Engineer: A tyrosine flanked by proline and aliphatic side chains marks this site on the bacterial amidase AmpD. The target sequence is: MPIDQGWLEGARRLVSPNQDVRPEGEISLLVLHSISLPPGQFSGDAIERLFTNRLDAEAHPYFAAISGLRVSAHLLIRRDGGCVQFVPFTARAWHAGRSWWRDGQRWRRALNDFSVGIELEGMR

The starting nanobody, numbered sequentially rather than by an antibody scheme, is: QVQLQESGGGSVQPGGSLTLSCAASGYTDSIYAVGWFRQAPGKENEGVAAINTRSGKATYADSVKGRFTISRDNAKDTVYLRMNSLKPEDTAIYYCASLSVDDASGSIHQYWGQGTQVTVSS

Predicted starting complex, target first:
């Protein structure tokens, strides 16, 4: 799918406030995550609500426990194949905070700074 | 990485009590919230109770309020579900699930236990 200024043209855009500037502008890593929300459920829009700070804390006891989170990913690929983009690839999403990665001869922290985060709706 | 293991399931008569444990191991400092979920035959997965590990706040489904208590022992990385006044409709496989995040710039990782059977029958 074509990319226009960091946005995937085939994806539904749902802009997340949980983004900021990439400090170096580097994009050199793809990180895949899996998510279901509530855990084990694969319908509804809870993941979209979480990543846009609109999770309904009263709808589920688990949502009440996590409603203070400020997190995002670049893309969500839903179980039906639907694709939602929350953050342009040129911006930093909040998906891999205190993580480490070996880049050849060095260890790197703060994967958010140089990675694209894709959430796959599912259970691992 | 975090691993979760449930224990404490079994068979009890109506009105009985059980305590489930969800023991976490691995990178447990990253755990932000833990929830208990249950799956009965022919029913949707139901959230039962959850606890925020940072604030200690516990929340419950209406169907279990006043009967079930979720708690956490931070020193043992274990979350408990104390179930009192059990009813036949509480019969299910009970799962714990955790969400791990960093506070300010978070990554989201979800982990599941394998489940433990609770059966309430006369």
């Amino acid at each position: 799918m074509p990319i226009d200024q960091g946005w995937l043209e085939g994806a539904r855009r749902l802009v997340s406030p949980n983004q900021d500037v990439r400090p170096e502008g580097e994009i050199s890593l793809l990180v895949l995550h899996s998510i279901s929300l509530p855990p084990g459920q694969f319908s509804g829009d809870a993941i979209e609500r979480l990543f846009t700070n609109r999770l309904d804390a009263e709808a589920h006891p688990y949502f009440a426990a996590i409603s203070g989170l400020r997190v995002s990913a670049h893309l969500l690929i839903r179980r039906d194949g639907g694709c939602v983009q929350f953050v342009p690839f040129t911006a930093r999403a909040w998906h891999a905070g205190r993580s480490w990665w070996r880049d050849g001869q060095r260890w790197r922290r703060a994967l958010n700074d140089f990675s694209v985060g894709i959430e796959l709706e599912g259970m691992r | 990485q975090v691993q979760l293991q449930e224990s404490g399931g079994g068979s009890v008569q109506p009105g009985g009590s059980l305590t489930l444990s969800c023991a976490a191991s691995g990178y447990t400092d990253s755990i932000y919230a833990v929830g208990w979920f249950r799956q009965a035959p022919g029913k949707e997965n139901e959230g039962v109770a959850a606890i925020n590990t940072r604030s200690g706040k516990a929340t419950y489904a209406d169907s279990v309020k006043g009967r079930f208590t979720i708690s956490r022992d931070n020193a043992k990385d274990t979350v408990y579900l104390r179930m009192n006044s059990l009813k036949p409709e509480d019969t299910a496989i009970y799962y714990c699930a955790s969400l791990s995040v960093d506070d300010a710039s978070g990554s989201i990782h979800q982990y599941w236990g394998q489940g433990t059977q609770v059966t309430v029958s006369s």

Analyst: All structures and binding effects here are computed, not measured. That tyrosine is the target's Y62, which meets binder F37, A50 and L99. Each round is compared with the reference, the best design so far.

Engineer: The first round puts G to W at position 35, in CDR1, where the glycine only grazes target Y62. What happens?

Analyst: The substitution is predicted to weaken binding. The tryptophan lies against target P39, Y62 and I66, and binder D102 and D103 engage target R98, but binder F37 loses target H60. The bulky ring may displace its neighbours, so it is not kept.

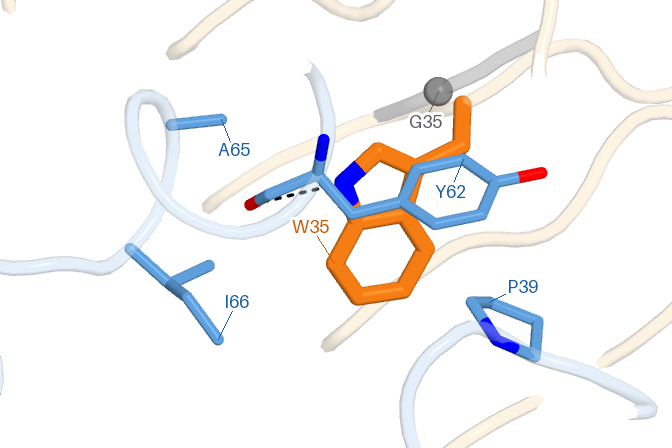
G to W at position 35 beside target P39, Y62 and I66, with the old side chain gray, the new one orange and the target blue. Only one of the repeated predictions is pictured each time, with dashes for its possible hydrogen bonds; some don't hold up in repeat predictions, and the text doesn't count them.

Engineer: What about Y to L at position 32 with S to K at position 107? The tyrosine rests on target I66 and L69, the CDR3 serine on target H95.

Analyst: Predicted affinity decreases sharply, and the binder has no reliable placement. Losing the ring or crowding in a long, charged lysine could each be responsible.

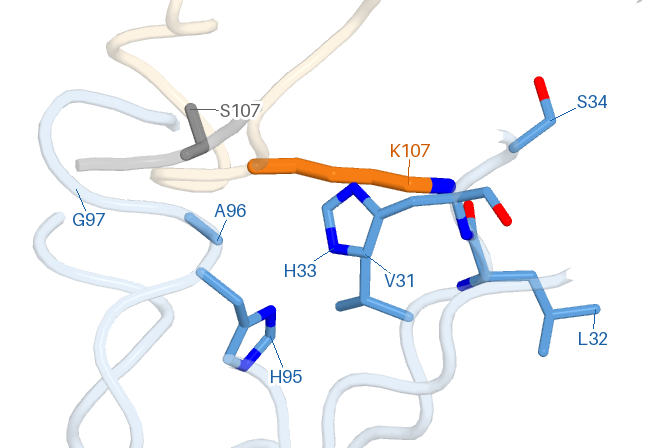
S to K at position 107, overlaid on the reference pose near target H33, H95 and A96.

Engineer: In CDR2, take N to L at position 52 and T to G at position 59. The asparagine hydrogen-bonds to the target's A65 backbone; the threonine bonds to its P61 backbone and touches P61 and A64.

Analyst: The predicted effect is strongly negative, leaving no dependable model of the complex. Leucine's side chain cannot hydrogen-bond and glycine offers nothing to pack with, so either loss may matter.

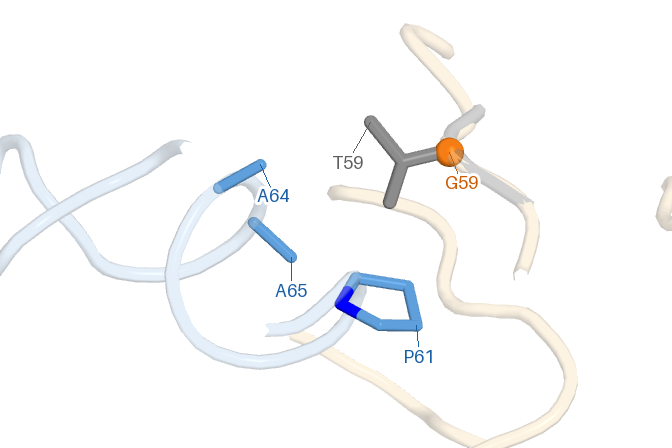
T to G at position 59, overlaid on the reference pose near target P61, A64 and A65.

Engineer: And T to I at position 59 with Q to T at position 110? That CDR3 glutamine contacts target I35 and hydrogen-bonds to the S36 backbone.

Analyst: This pair is predicted to be very harmful, and the pose becomes uncertain. Threonine may be too short to make the glutamine's bond, though the isoleucine could also contribute.

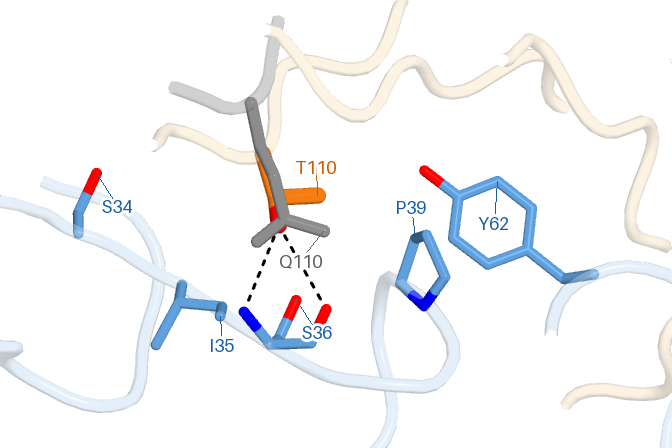
Q to T at position 110 near target I35 and S36.

Engineer: Consider D to K at position 102, I to L at position 108 and Q to L at position 110. The aspartate has no stable partner, the isoleucine touches target I35 and V71, and the glutamine holds target S36.

Analyst: Together they are predicted to weaken binding greatly, with no trustworthy pose. Losing the glutamine's amide is again a suspect, but so is the charge reversal.

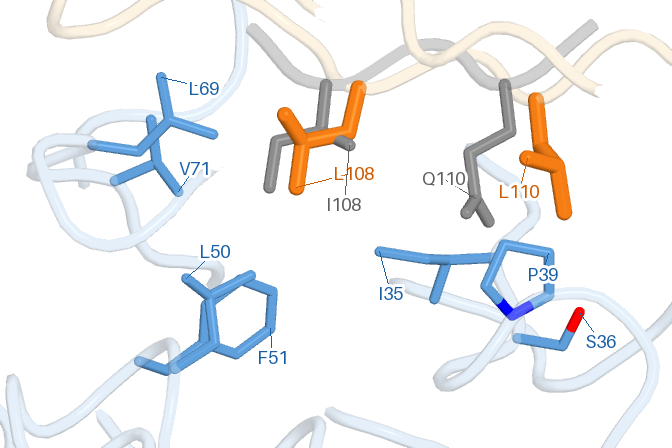
I to L at position 108 and Q to L at position 110 near target I35, S36 and V71.

Engineer: How do A to P at position 33 and S to D at position 105 fare? The alanine brushes target A65 and I66; the serine makes no lasting contact.

Analyst: Predicted affinity decreases. Proline packs against target Y62, A65 and I66, while the aspartate finds no partner. Binder Y32 loses target I66, N52 its bond to target A65, and T59 its contact with target A64. Proline may distort this patch, but its effect is not isolated. The starting design remains the reference.

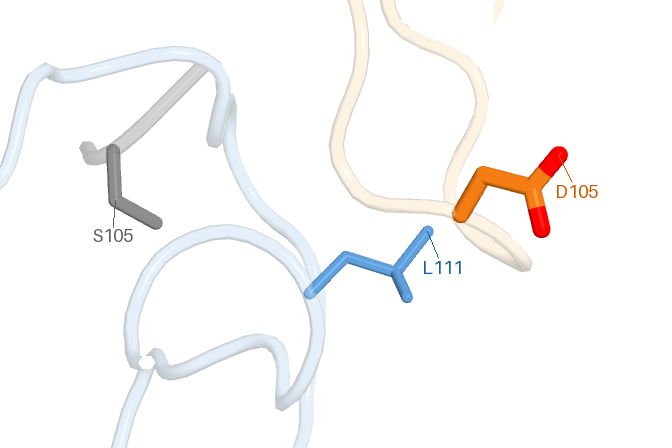
S to D at position 105 near target L111, with the old binder overlaid on the new pose.

Engineer: Next come Y to F at position 32 and I to F at position 108, replacing residues that touch target I66 and L69, and I35 and V71, respectively.

Analyst: They are predicted to be harmless, without gain, so the reference stands. Binder F32 keeps both contacts, suggesting the hydroxyl is dispensable. Binder F108 keeps target I35 but loses V71.

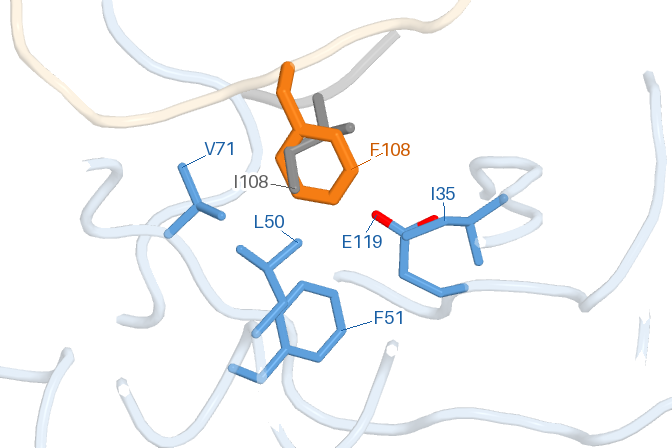
I to F at position 108 near target I35 and V71.

Engineer: What of Y to S at position 32, N to I at position 52 and L to I at position 99? Besides the tyrosine's packing and the asparagine's bond, this involves a leucine lying against target Y62, I66 and L69.

Analyst: Predicted affinity falls steeply, and no convincing pose emerges. Removing a ring and a hydrogen bond while shifting the leucine's branch point probably disrupts the fit around target I66, though the blame cannot be divided.

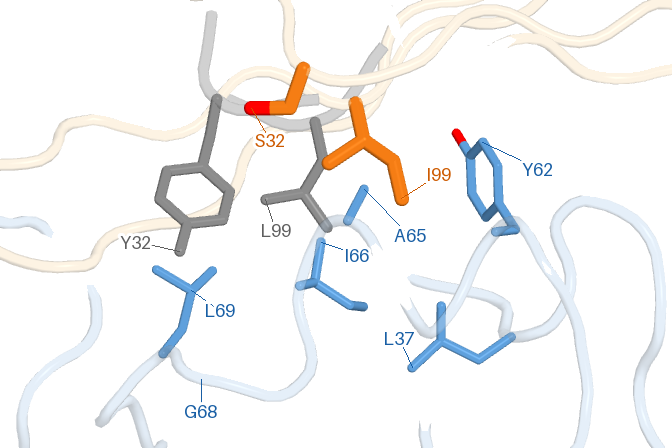
L to I at position 99 and Y to S at position 32 near target Y62, I66 and L69.

Engineer: Take S to R at position 105 with S to A at position 107. The first serine has no regular partner, and the second touches target H95.

Analyst: The pair is predicted to strengthen binding and joins the reference. Binder R105 forms a salt bridge with target D20, packs against W94 and makes backbone hydrogen bonds to G97 and N112. Binder A107 meets target A96, and binder D103 pairs with target R98. Arginine's reach and charge plausibly outweigh repulsion from nearby target R92, although the alanine may share the credit.

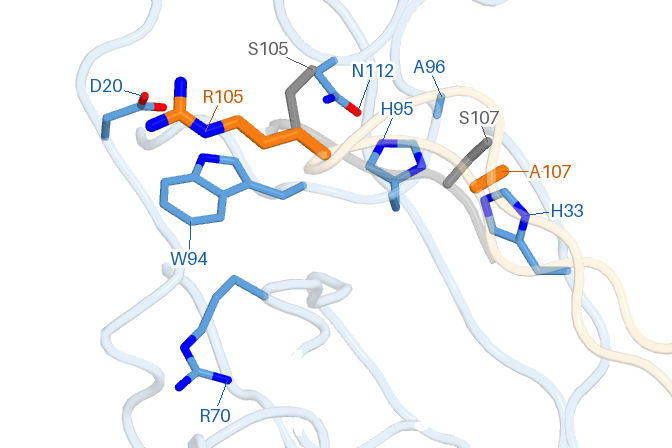
S to R at position 105 and S to A at position 107 near target D20, W94, A96 and N112.

Engineer: What does T to Y at position 59 do alone? The threonine has its bond to the target's P61 backbone and contacts with P61 and A64.

Analyst: The predicted effect is positive, so the tyrosine is carried forward. The hydrogen bond goes, but the ring covers target P61, A64 and A65, and binder A50 also reaches P61. Broad packing on these small nonpolar residues seems worth more than that bond.

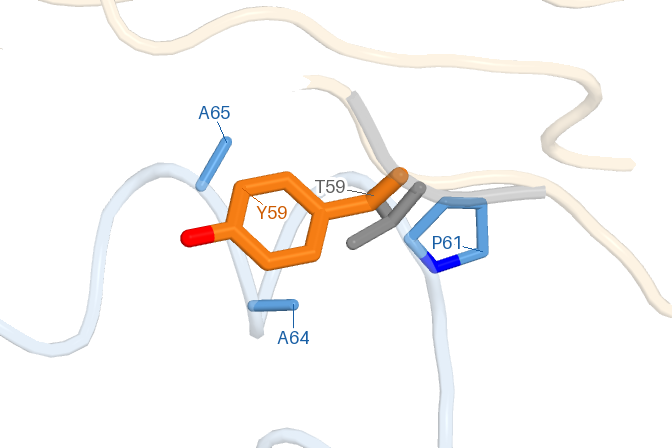
T to Y at position 59 beside target P61, A64 and A65.

Engineer: And D to E at position 102, where the aspartate now skims target R98 and S99?

Analyst: Predicted affinity is essentially unchanged. The glutamate makes no persistent contact, so extra length apparently offers nothing, and the aspartate stays.

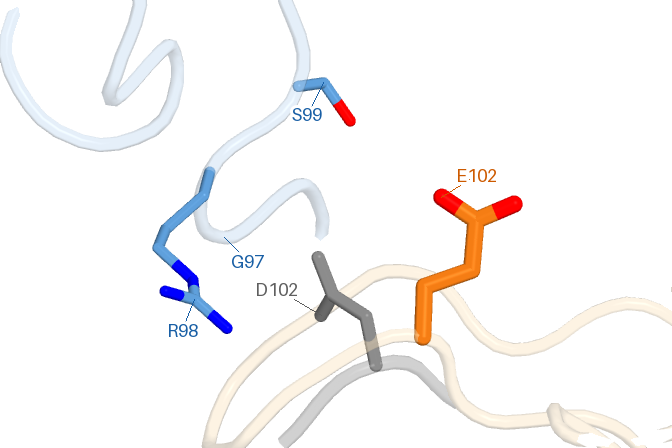
D to E at position 102 near target R98 and S99.

Engineer: Another round combines T to F at position 53, V to I at position 101 and A to P at position 107. The threonine has no steady partner, the valine touches target L69, and the alanine now only grazes target H33 and H95 through G97.

Analyst: Predicted affinity increases, and all three enter the reference. Binder F53 remains unengaged, I101 keeps target L69, and P107 rests on target A96. Binder R105 adds backbone bonds to target H95 and A96, while binder D103 packs against target G97. Proline may stiffen CDR3 in a shape that matches this loop, but no substitution is isolated.

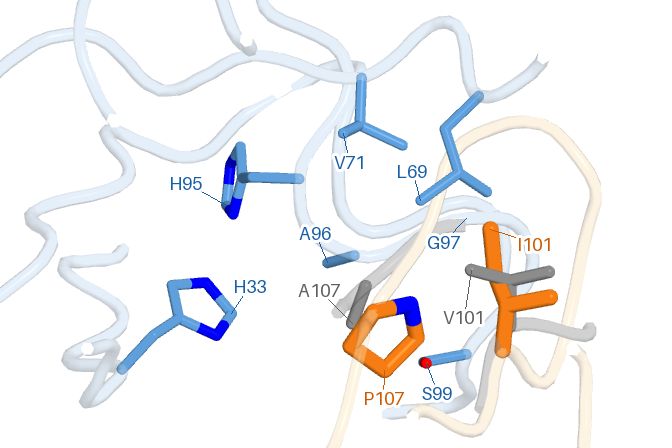
A to P at position 107 and V to I at position 101 near target L69, H95 and A96.

Engineer: What about I to L at position 108 by itself? The isoleucine now sits only lightly against target I35 and V71.

Analyst: It is predicted to be harmless but no improvement, and is not kept. Leucine contacts target L69 and V71, apparently an equivalent nonpolar fit.

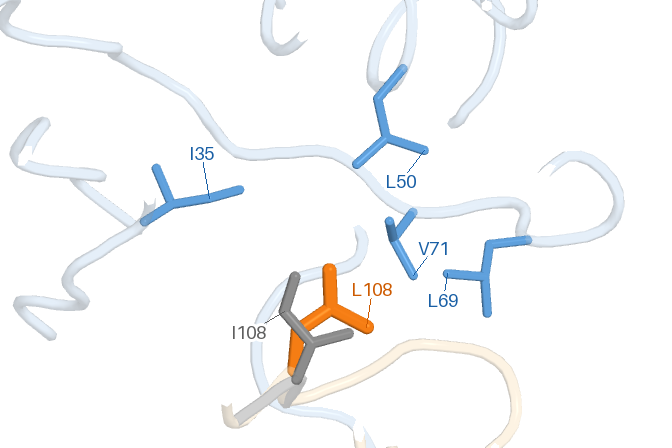
I to L at position 108 near target I35, L69 and V71.

Engineer: And H to D at position 109? The histidine has no consistent target contact in the reference.

Analyst: That is predicted to be harmful, so histidine stays. The aspartate has no partner either. Binder G106 loses its backbone bond to target G97, while binder D103 gains a bond to the target's R98 backbone. Direct contacts don't explain the result; the loop may shift.

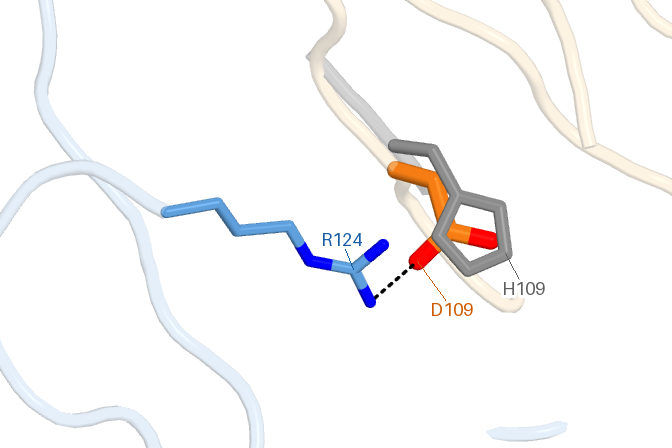
H to D at position 109 near target R124.

Engineer: Suppose A to D at position 104 accompanies I to L at position 108. The alanine grazes target R70 and V71, the isoleucine target I35 and V71.

Analyst: The predicted effect is neutral, and the reference holds. Leucine again meets target L69 and V71. The aspartate stays marginal and forms no salt bridge with target R70, which may be why its charge adds nothing.

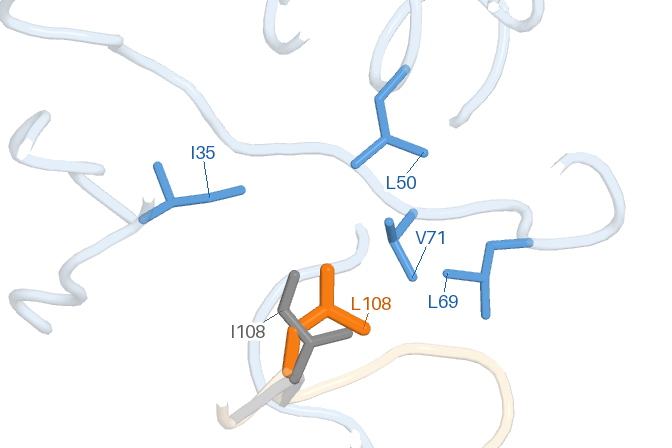
I to L at position 108, from the paired substitution, near target L69 and V71.

Engineer: How about G to D at position 35 and P to S at position 107? The glycine lies just by target Y62, and the proline on target A96.

Analyst: They are predicted to weaken binding severely, and the placement becomes unreliable. Burying a charge beside target Y62 could be costly, as could loosening CDR3. Neither is kept.

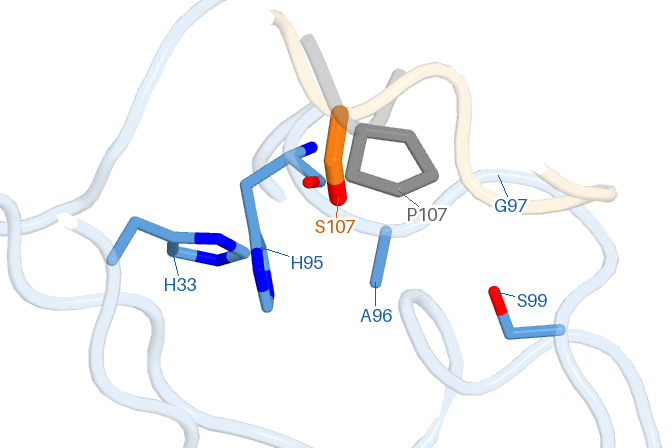
P to S at position 107, overlaid on the reference pose near target H95, A96 and G97.

Engineer: And A to W at position 33, where the alanine lightly touches target A65 and I66?

Analyst: The predicted effect is strongly negative, with no credible pose. There is probably too little room against this helix, consistent with the earlier proline result.

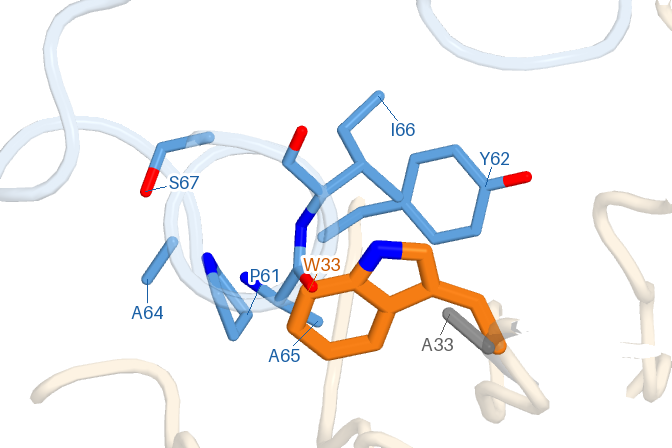
A to W at position 33, overlaid on the reference pose near target Y62, A65 and I66.

Engineer: Which design comes out best overall?

Analyst: The one carrying F53, Y59, I101, R105 and P107. Its predicted binding is far stronger than the start's, though confidence in the modelled interface is moderate. Its sequence is: QVQLQESGGGSVQPGGSLTLSCAASGYTDSIYAVGWFRQAPGKENEGVAAINFRSGKAYYADSVKGRFTISRDNAKDTVYLRMNSLKPEDTAIYYCASLSIDDARGPIHQYWGQGTQVTVSS

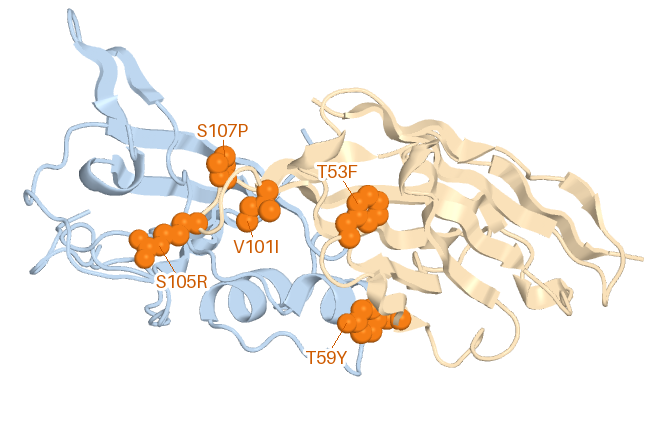
The final complex, with the target pale blue, the binder pale orange and side chains changed from the start as orange spheres.

Engineer: So what does this target want from a binder?

Analyst: The predictions favor nonpolar cover from target P61 to L69: aromatics at binder positions 32 and 59, and aliphatic side chains at 99 and 101, with framework F37 against target P39 and Y62. In CDR3 they favor R105 reaching target D20 and W94, D103 pairing with target R98, and a compact residue such as proline at 107 beside the backbone bonds to the target loop. Binder N52 and Q110 seem worth keeping for their hydrogen bonds, although neither is changed alone. Position 108 tolerates several hydrophobic side chains. The predictions argue against bulk at binder positions 33 and 35, and against aspartate at 109.